The target was a DUF3127 domain-containing protein from the FCB group: MDLKITGTVKKLLEEQSGESQKGPWRKQEFILETEGNYPKQICIVQWGDNIDSFGVQIDERVTVSIDIASREYNERWYTDVKAWKVEREGSGGTPPMPDDEPFPDPAESGDGDGDGDDGLPF

The starting binder was a nanobody, numbered sequentially along its chain: QVQLQESGGGLVQAGGSLRLSCAASGSTFSFDIMGWYRQAPGKQRELVAHSDYGGFRYYADSVKGRFTISRDNAKNTVYLQMNSLKPEDTAVYYCNALRFLPGGDEQHYWGQGTQVTVSS

Backbone model:
């Protein structure tokens, strides 16, 4: 199921880590504020190396692909909103346009500008 | 190494009270659930009470109104106040803590247990 939410990263929660029978684990949550007239704040979890590869930053506008799943423990349901992909619009400027070609879809990004300090396009 | 250490068990007369404590050490993370199970001789281990990190509390029917669970997240410690004890509360009480992991997995941690004996 492909669910996506676009918003602004408002807070990064403290990363946690530990050991399990299946090896080490890392967890970090962040708060995404949705856009529109009635913004919502959503706590989104990221696991393992995704923390580093997603590289989310406070105040960054991102589109997050999420997986929503719940588990039951002792008759109470616990729901997680898990990030599995983070996208940004191009931030290094628009590619030079040929005079007669249409402008690319803004949601599509093919640039490889990997400035880690700036992270990803807005 | 995560270790759970129970304390506060013992022998008490029916109608009496005990307070169990369980402190977790060796963890740099928070537990999603901390709670208490008990096992009487010849019986299956049963859930007594648990508390999640957000303060939700669950009690088995047999202890509602008599037992109170509380949790100090800063100390990684869970408590069980046991009032109006009955002989049928006699059991080894085990502290349990758990962490939710990806893919529906869980990591459970157990204490060694503390004996509670309620004499009539």
């Amino acid at each position: 199921m492909d669910l996506k939410i676009t918003g602004t990263v408002k807070k990064l929660l403290e990363e946690q880590s530990g050991e399990s029978q299946k090896g080490p684990w890392r967890k970090q949550e962040f708060i995404l504020e949705t856009e529109g007239n009635y913004p919502k704040q959503i706590c989104i979890v990221q696991w393992g190396d995704n923390i580093d590869s997603f590289g989310v930053q406070i105040d960054e506008r991102v589109t997050v692909s999420i997986d929503i799943a719940s588990r039951e423990y002792n008759e109470r349901w616990y729901t997680d909103v898990k990030a599995w992909k983070v996208e940004r619009e191009g931030s290094g400027g628009t590619p030079p346009m040929p005079d007669d070609e249409p402008f690319p879809d803004p949601a599509e990004s093919g640039d490889g500008d990997g400035d880690g300090d700036d992270g990803l396009p807005f | 190494q995560v270790q759970l250490q129970e304390s506060g068990g013992g022998l008490v007369q029916a109608g009496g009270s005990l307070r169990l404590s369980c402190a977790a050490s060796g963890s740099t993370f928070s537990f999603d659930i901390m709670g208490w199970y008990r096992q009487a001789p010849g019986k299956q281990r049963e859930l007594v009470a648990h508390s999640d990190y957000g303060g939700f509390r669950y009690y088995a029917d047999s202890v509602k109104g008599r037992f109170t669970i509380s949790r100090d997240n800063a100390k990684n410690t869970v408590y069980l106040q046991m009032n109006s004890l009955k002989p049928e509360d006699t059991a080894v009480y085990y502290c349990n803590a758990l962490r939710f992991l990806p893919g529906g997995d869980e990591q459970h941690y157990w204490g060694q247990g503390t004996q509670v004996t309620v004499s009539s």

Every structure and outcome described here was computed, and none was confirmed by experiment.

The variant combining phenylalanine 29 to isoleucine and isoleucine 33 to valine seemed, in the prediction, to bind less strongly than the starting design, which remained the running best. In the binder's CDR1, Phe29 had rested against the target's Gln16, Gly18 and Trp25, whereas Ile29 only grazed Ser17 and Gly18. Val33 still met the target's Tyr73. Losing a broad ring over these strand residues was the likelier cause, although the binder's His50 also lost a hydrogen bond to the target's Asn74.

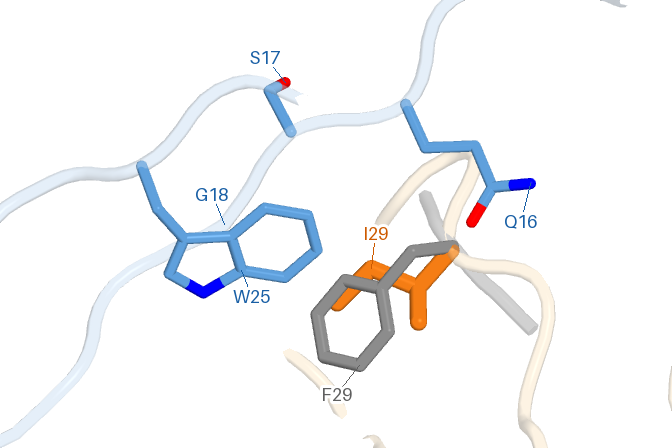
Phenylalanine 29 to isoleucine, with the old side chain in gray, the new one in orange and the target's Gln16, Ser17, Gly18 and Trp25 in blue. These views use one predicted model apiece and draw its polar contacts as dashes; the text follows the consensus of the predictions, so the two can differ.

In the model, aspartate 52 to methionine and proline 102 to tryptophan rendered the binder far less sticky toward the target. Asp52 in CDR2 had formed a salt bridge with the target's Arg76 and a hydrogen bond with its Tyr78, while Pro102 in CDR3 had leaned on the target's Trp47. The variant could not be placed reliably, so the missing carboxylate and the bulky new ring both remained suspects.

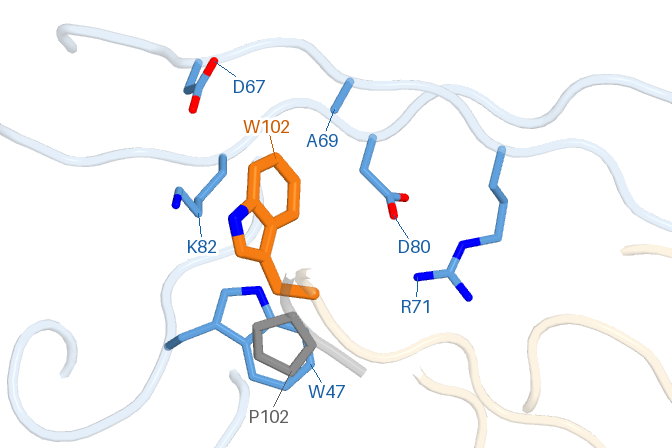
Proline 102 to tryptophan, shown with target residues including Trp47, Arg71 and Lys82.

Computationally, the binder carrying leucine 98 to phenylalanine and leucine 101 to lysine bound very unfavorably compared with the running best. Both leucines belonged to CDR3, with Leu98 against the target's Tyr73 and Leu101 against its Trp25. No trustworthy pose emerged. Lysine may have brought a charge into a hydrophobic contact, and phenylalanine may have crowded Tyr73.

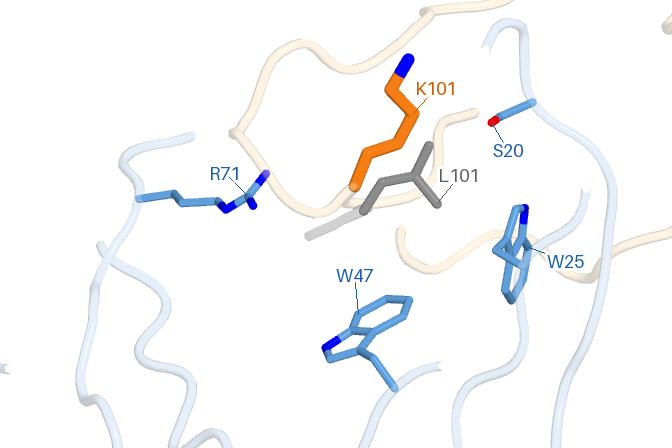
Leucine 101 to lysine, shown with the target's Ser20, Trp25, Trp47 and Arg71.

With glutamate 106 to isoleucine and histidine 108 to methionine in place, the target was predicted to be engaged worse than by the running best. Both CDR3 positions touched the target's Tyr73 before and after, so the local contacts did not explain the decline. Farther away, the binder's Phe29 came off the target's Gly18 and Trp25, suggesting a shift in how the binder sat.

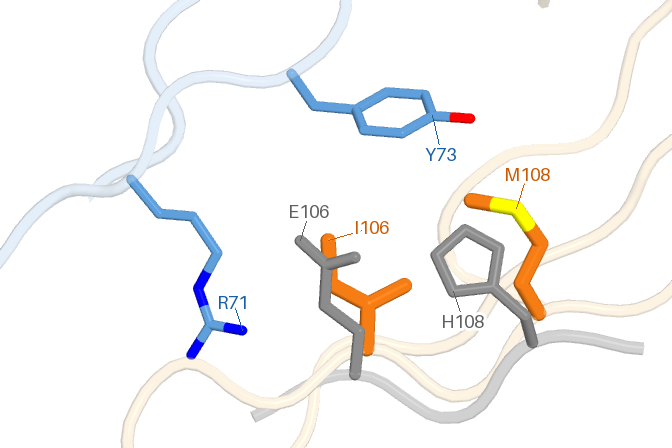
Glutamate 106 to isoleucine and histidine 108 to methionine, with the target's Arg71 and Tyr73.

Note on aspartate 52 to leucine with tyrosine 109 to arginine: predicted binding went down sharply, and no dependable pose remained. Tyr109 in CDR3 had only brushed the target's Glu19, which made position 52 the stronger suspect. Leucine resembles aspartate in shape but cannot supply the salt bridge to the target's Arg76 or the hydrogen bond to its Tyr78.

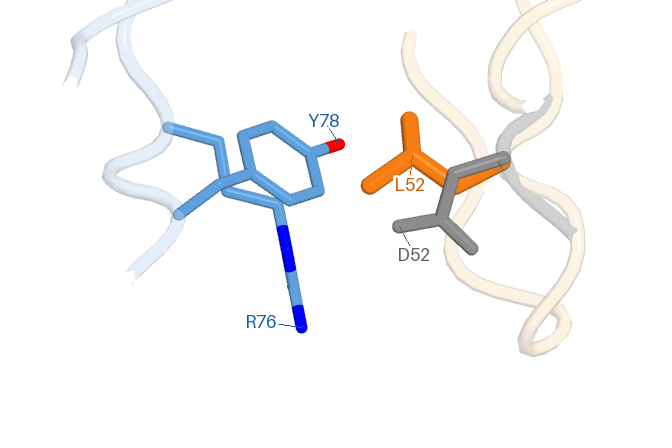
Aspartate 52 to leucine, with the variant laid onto the earlier design's pose beside the target's Arg76 and Tyr78.

The variant with phenylalanine 56 to valine and tyrosine 109 to phenylalanine appeared in the model to bind about as strongly as the running best, and it was not kept. In CDR2, the smaller Val56 still lay against the target's Arg76, while Phe109 gave up an already marginal contact with its Glu19. Neither the ring at 56 nor the hydroxyl at 109 looked essential.

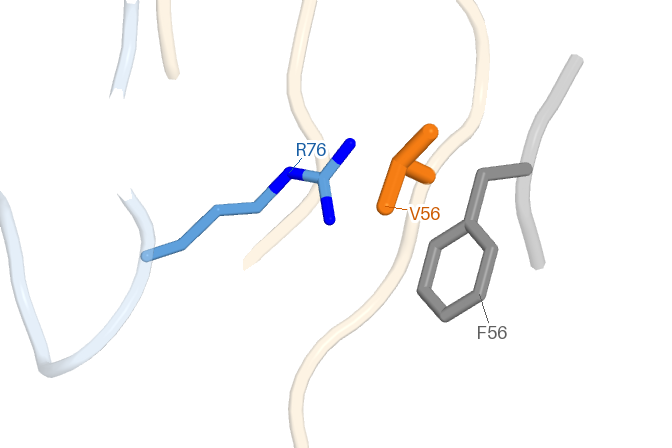
Phenylalanine 56 to valine, beside the target's Arg76.

In the prediction, tyrosine 58 to asparagine and glutamine 107 to alanine made the binder less sticky toward the target. Position 58 in CDR2 traded a faint contact with the target's Glu75 for one with Asn74, and position 107 in CDR3 went from skimming the target's Ser20 and Gln21 to skimming Glu19 and Ser20. The binder's Tyr109 even gained a hydrogen bond to the backbone of the target's Glu19, so the contacts left this loss unexplained.

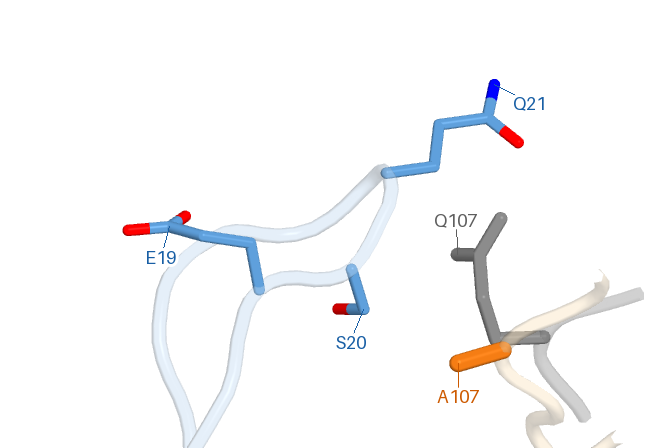
Glutamine 107 to alanine, near the target's Glu19, Ser20 and Gln21.

Computationally, the binder carrying phenylalanine 100 to methionine and leucine 101 to isoleucine bound far less favorably than the running best. Phe100 in CDR3 had nestled among the target's Arg71, Tyr73 and Tyr78. Met100 no longer reached Tyr73, though its backbone gained a hydrogen bond to the target's Lys27. Ile101 kept leucine's contacts, but the binder's Phe29 lost its seat on the target's Gln16, Gly18 and Trp25. Either change may have reshaped CDR3 enough to displace CDR1.

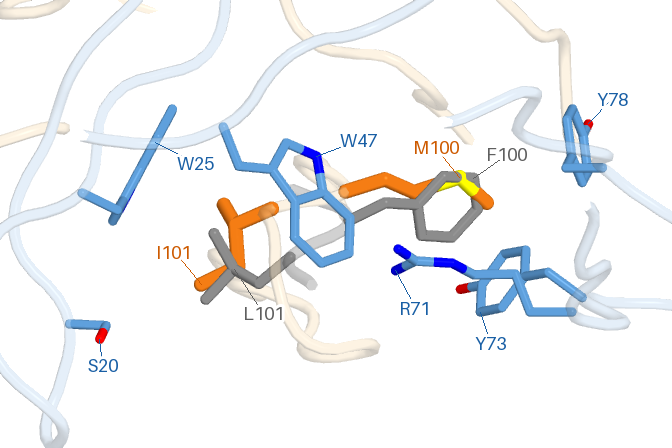
Phenylalanine 100 to methionine and leucine 101 to isoleucine, with target residues including Trp25, Arg71, Tyr73 and Tyr78.

With threonine 28 to aspartate and phenylalanine 100 to tyrosine in place, the modelled target was engaged far worse than by the running best, and the binder's position was uncertain. Thr28 in CDR1 had made only glancing contact with the target's Ser17. The space around the binder's Phe100 may have had no room for a hydroxyl, but the new charge at 28 could not be ruled out.

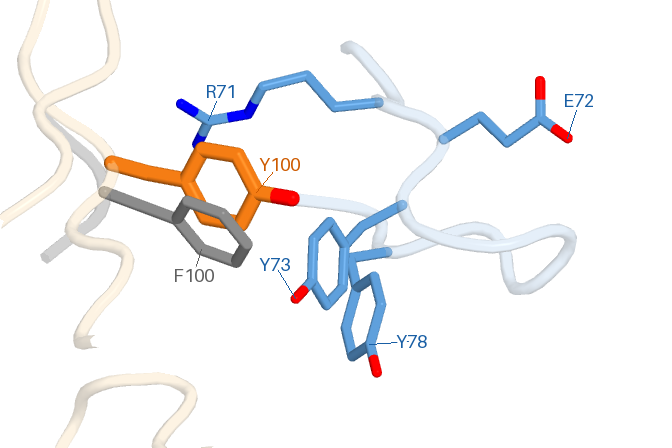
Phenylalanine 100 to tyrosine, shown with the target's Arg71, Glu72, Tyr73 and Tyr78.

Note on phenylalanine 56 to tyrosine with glycine 104 to serine: predicted binding went up, and this variant became the running best. Tyr56 lay on the target's Arg76 as phenylalanine had, and Ser104 in CDR3, like glycine, scarcely met the target's Arg71. The binder's His50 lost its hydrogen bond to the target's Asn74. These contacts did not account for the gain, although serine, being less flexible than glycine, may have steadied the loop.

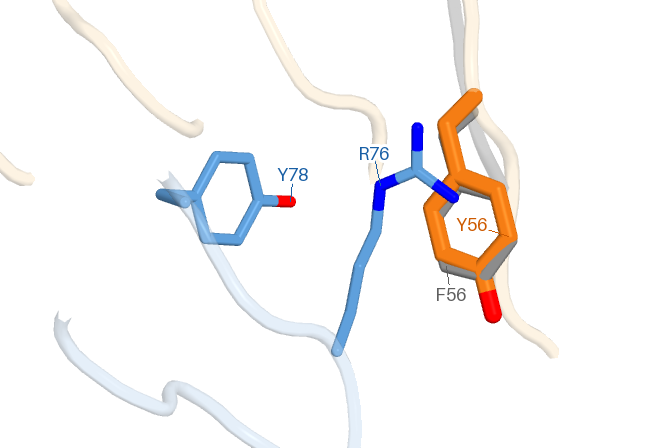
Phenylalanine 56 to tyrosine, beside the target's Arg76 and Tyr78.

The variant with phenylalanine 100 to glutamate and leucine 101 to tyrosine seemed, by computation, to bind far less strongly than the running best, and it found no convincing pose. Glutamate might have paired with the target's Arg71, but it removed the ring that had also met Tyr73 and Tyr78. Tyrosine may in turn have been too large for leucine's place against the target's Trp25.

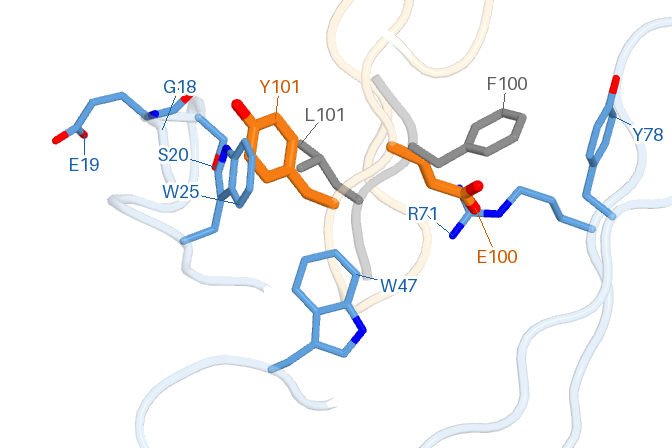
Phenylalanine 100 to glutamate and leucine 101 to tyrosine, laid onto the earlier design's pose with target residues including Trp25, Trp47, Arg71 and Tyr78.

In the model, tyrosine 58 to phenylalanine and serine 104 to glycine left the binder less sticky than the running best. The light contacts of these positions with the target's Asn74 and Arg71 persisted, but the binder's Ser30 lost its hydrogen bonding to the target's Gln16. The result fitted a useful role for Ser104 without establishing one, because the hydroxyl at 58 was removed at the same time.

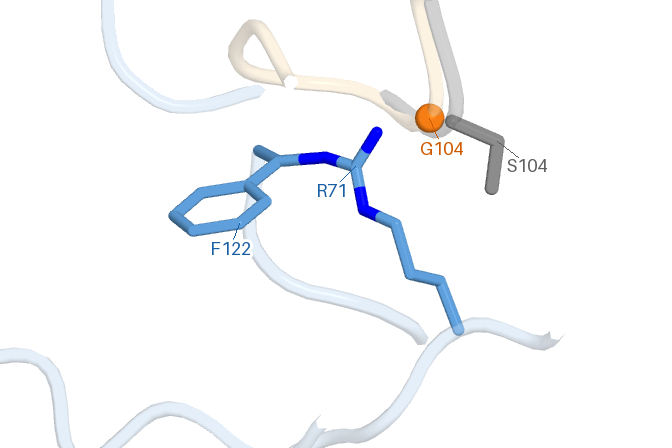
Serine 104 to glycine, with the old binder laid onto the new pose near the target's Arg71 and Phe122.

Computationally, the binder carrying threonine 28 to serine and arginine 99 to valine bound favorably compared with the running best, and both changes were carried forward. Arg99 in CDR3 had hydrogen bonded to the target's Gln16 but held a positive charge close to its Lys27. Val99 gave up that bond, stayed against the target's Trp25 and plausibly relieved the repulsion. Ser28 added a hydrogen bond to the target's Ser17, so either change could have helped. The binder's Leu101 also reached the target's Trp47, and its Gln107 bonded to the backbone of the target's Gln21.

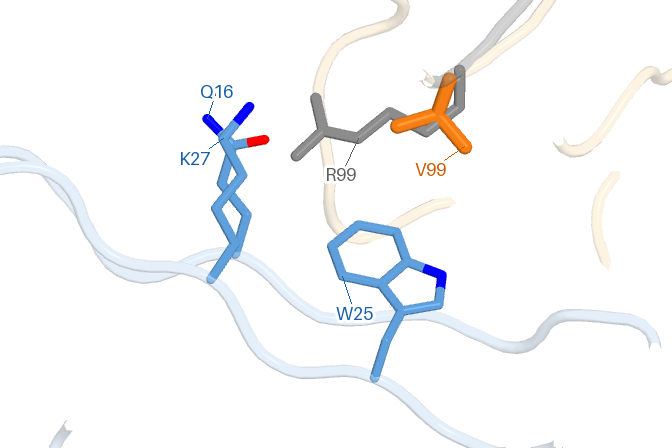
Arginine 99 to valine, with the target's Gln16, Trp25 and Lys27.

With serine 30 to aspartate and proline 102 to leucine in place, the target was predicted to be engaged better than by the running best, which this variant replaced. Asp30 in CDR1 kept a backbone hydrogen bond to the target's Gln16 and added one through its side chain. Where proline had rested on the target's Trp47, Leu102 also extended to Lys82 and Phe122, and the backbone of the binder's Gly103 now bonded to the target's Arg71. Broader packing and added hydrogen bonding may both have contributed.

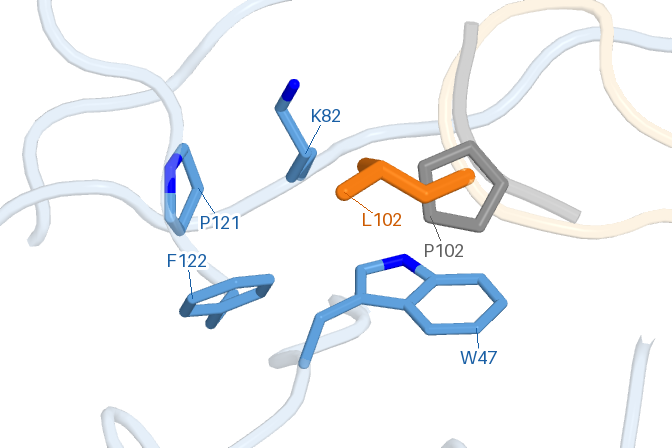
Proline 102 to leucine, with the target's Trp47, Lys82, Pro121 and Phe122.

Note on glycine 103 to glutamine with serine 104 to glutamate: predicted binding stayed put, and the running best was retained. Gln103 lost the backbone hydrogen bond to the target's Arg71, and Glu104 only skirted the target's Ser70 and Arg71. This stretch of CDR3 appeared to tolerate larger polar side chains, probably because they lay at the edge of the interface.

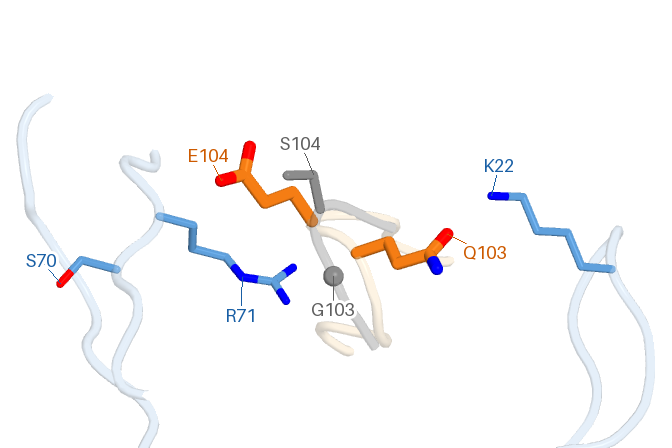
Glycine 103 to glutamine and serine 104 to glutamate, near the target's Lys22, Ser70 and Arg71.

The variant with aspartate 52 to lysine and leucine 101 to glycine seemed, in the prediction, to bind far less strongly than the running best, and its placement was unreliable. Lysine put a positive charge where aspartate had paired with the target's Arg76, and glycine removed the side chain that had spanned the target's Trp25 and Trp47. Either might have been enough.

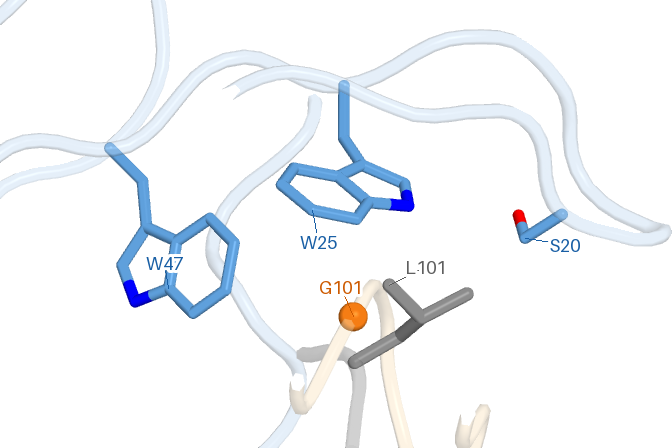
Leucine 101 to glycine, shown with the target's Ser20, Trp25 and Trp47.

In the model, phenylalanine 100 to leucine and aspartate 105 to lysine rendered the binder far less sticky than the running best. Like methionine before it, Leu100 met the target's Arg71 and Tyr78 but missed Tyr73. Lys105 in CDR3 kept a backbone hydrogen bond to the target's Arg71 and still lay against its Lys22, but a like charge now stood in place of the salt bridge. The two effects could not be separated.

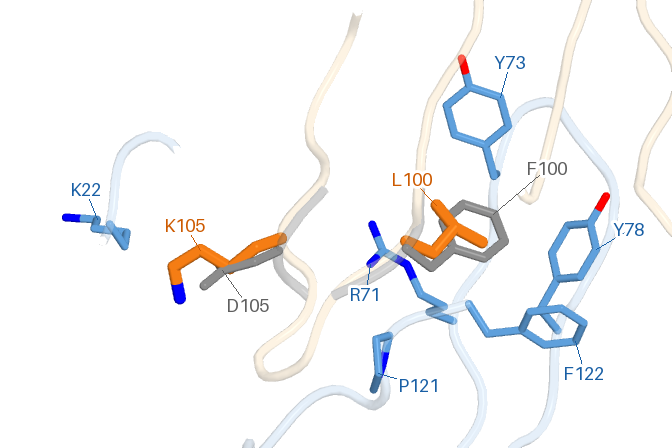
Phenylalanine 100 to leucine and aspartate 105 to lysine, with target residues including Lys22, Arg71, Tyr73 and Tyr78.

The best design overall carried threonine 28 to serine, serine 30 to aspartate, phenylalanine 56 to tyrosine, arginine 99 to valine, proline 102 to leucine and glycine 104 to serine. Its interface was modelled with confidence, and it was predicted to bind far better than the starting nanobody.

Its sequence was: QVQLQESGGGLVQAGGSLRLSCAASGSSFDFDIMGWYRQAPGKQRELVAHSDYGGYRYYADSVKGRFTISRDNAKNTVYLQMNSLKPEDTAVYYCNALVFLLGSDEQHYWGQGTQVTVSS

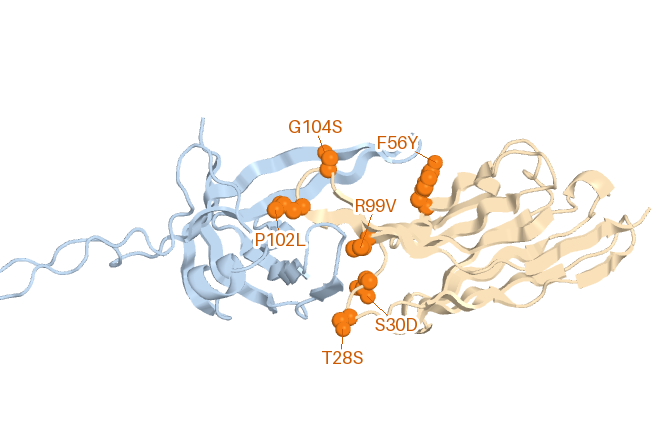
The whole final complex, with the target in pale blue, the binder in pale orange and the side chains that differ from the start as orange spheres.

The predictions favored a hydrophobic stretch of CDR3 laid across the target's aromatic residues. The binder's Phe100 sat among the target's Arg71, Tyr73 and Tyr78, with Ile33, His50 and Leu98 of the binder also covering Tyr73. Aliphatic side chains at binder positions 99, 101 and 102 covered the target's Trp25 and Trp47, with leucine at 102 reaching on to Lys82 and Phe122. Around this core, the favored designs kept aspartates at 52 and 105, opposite the target's Arg76 and Lys22. In CDR1 they kept phenylalanine at 29, flanked by small hydrogen-bonding residues facing the target's Gln16 and Ser17. Binder positions 56, 103 and 104 appeared more permissive.

Because changes came in pairs, these preferences remained inferences. Still, every variant that altered the binder's Asp52, Phe100 or Leu101 was predicted to bind far worse, even when the replacement was conservative. The predictions favored leaving those residues alone, keeping the ring at 29, and avoiding positive charge opposite the target's Lys22, Lys27 and Arg76.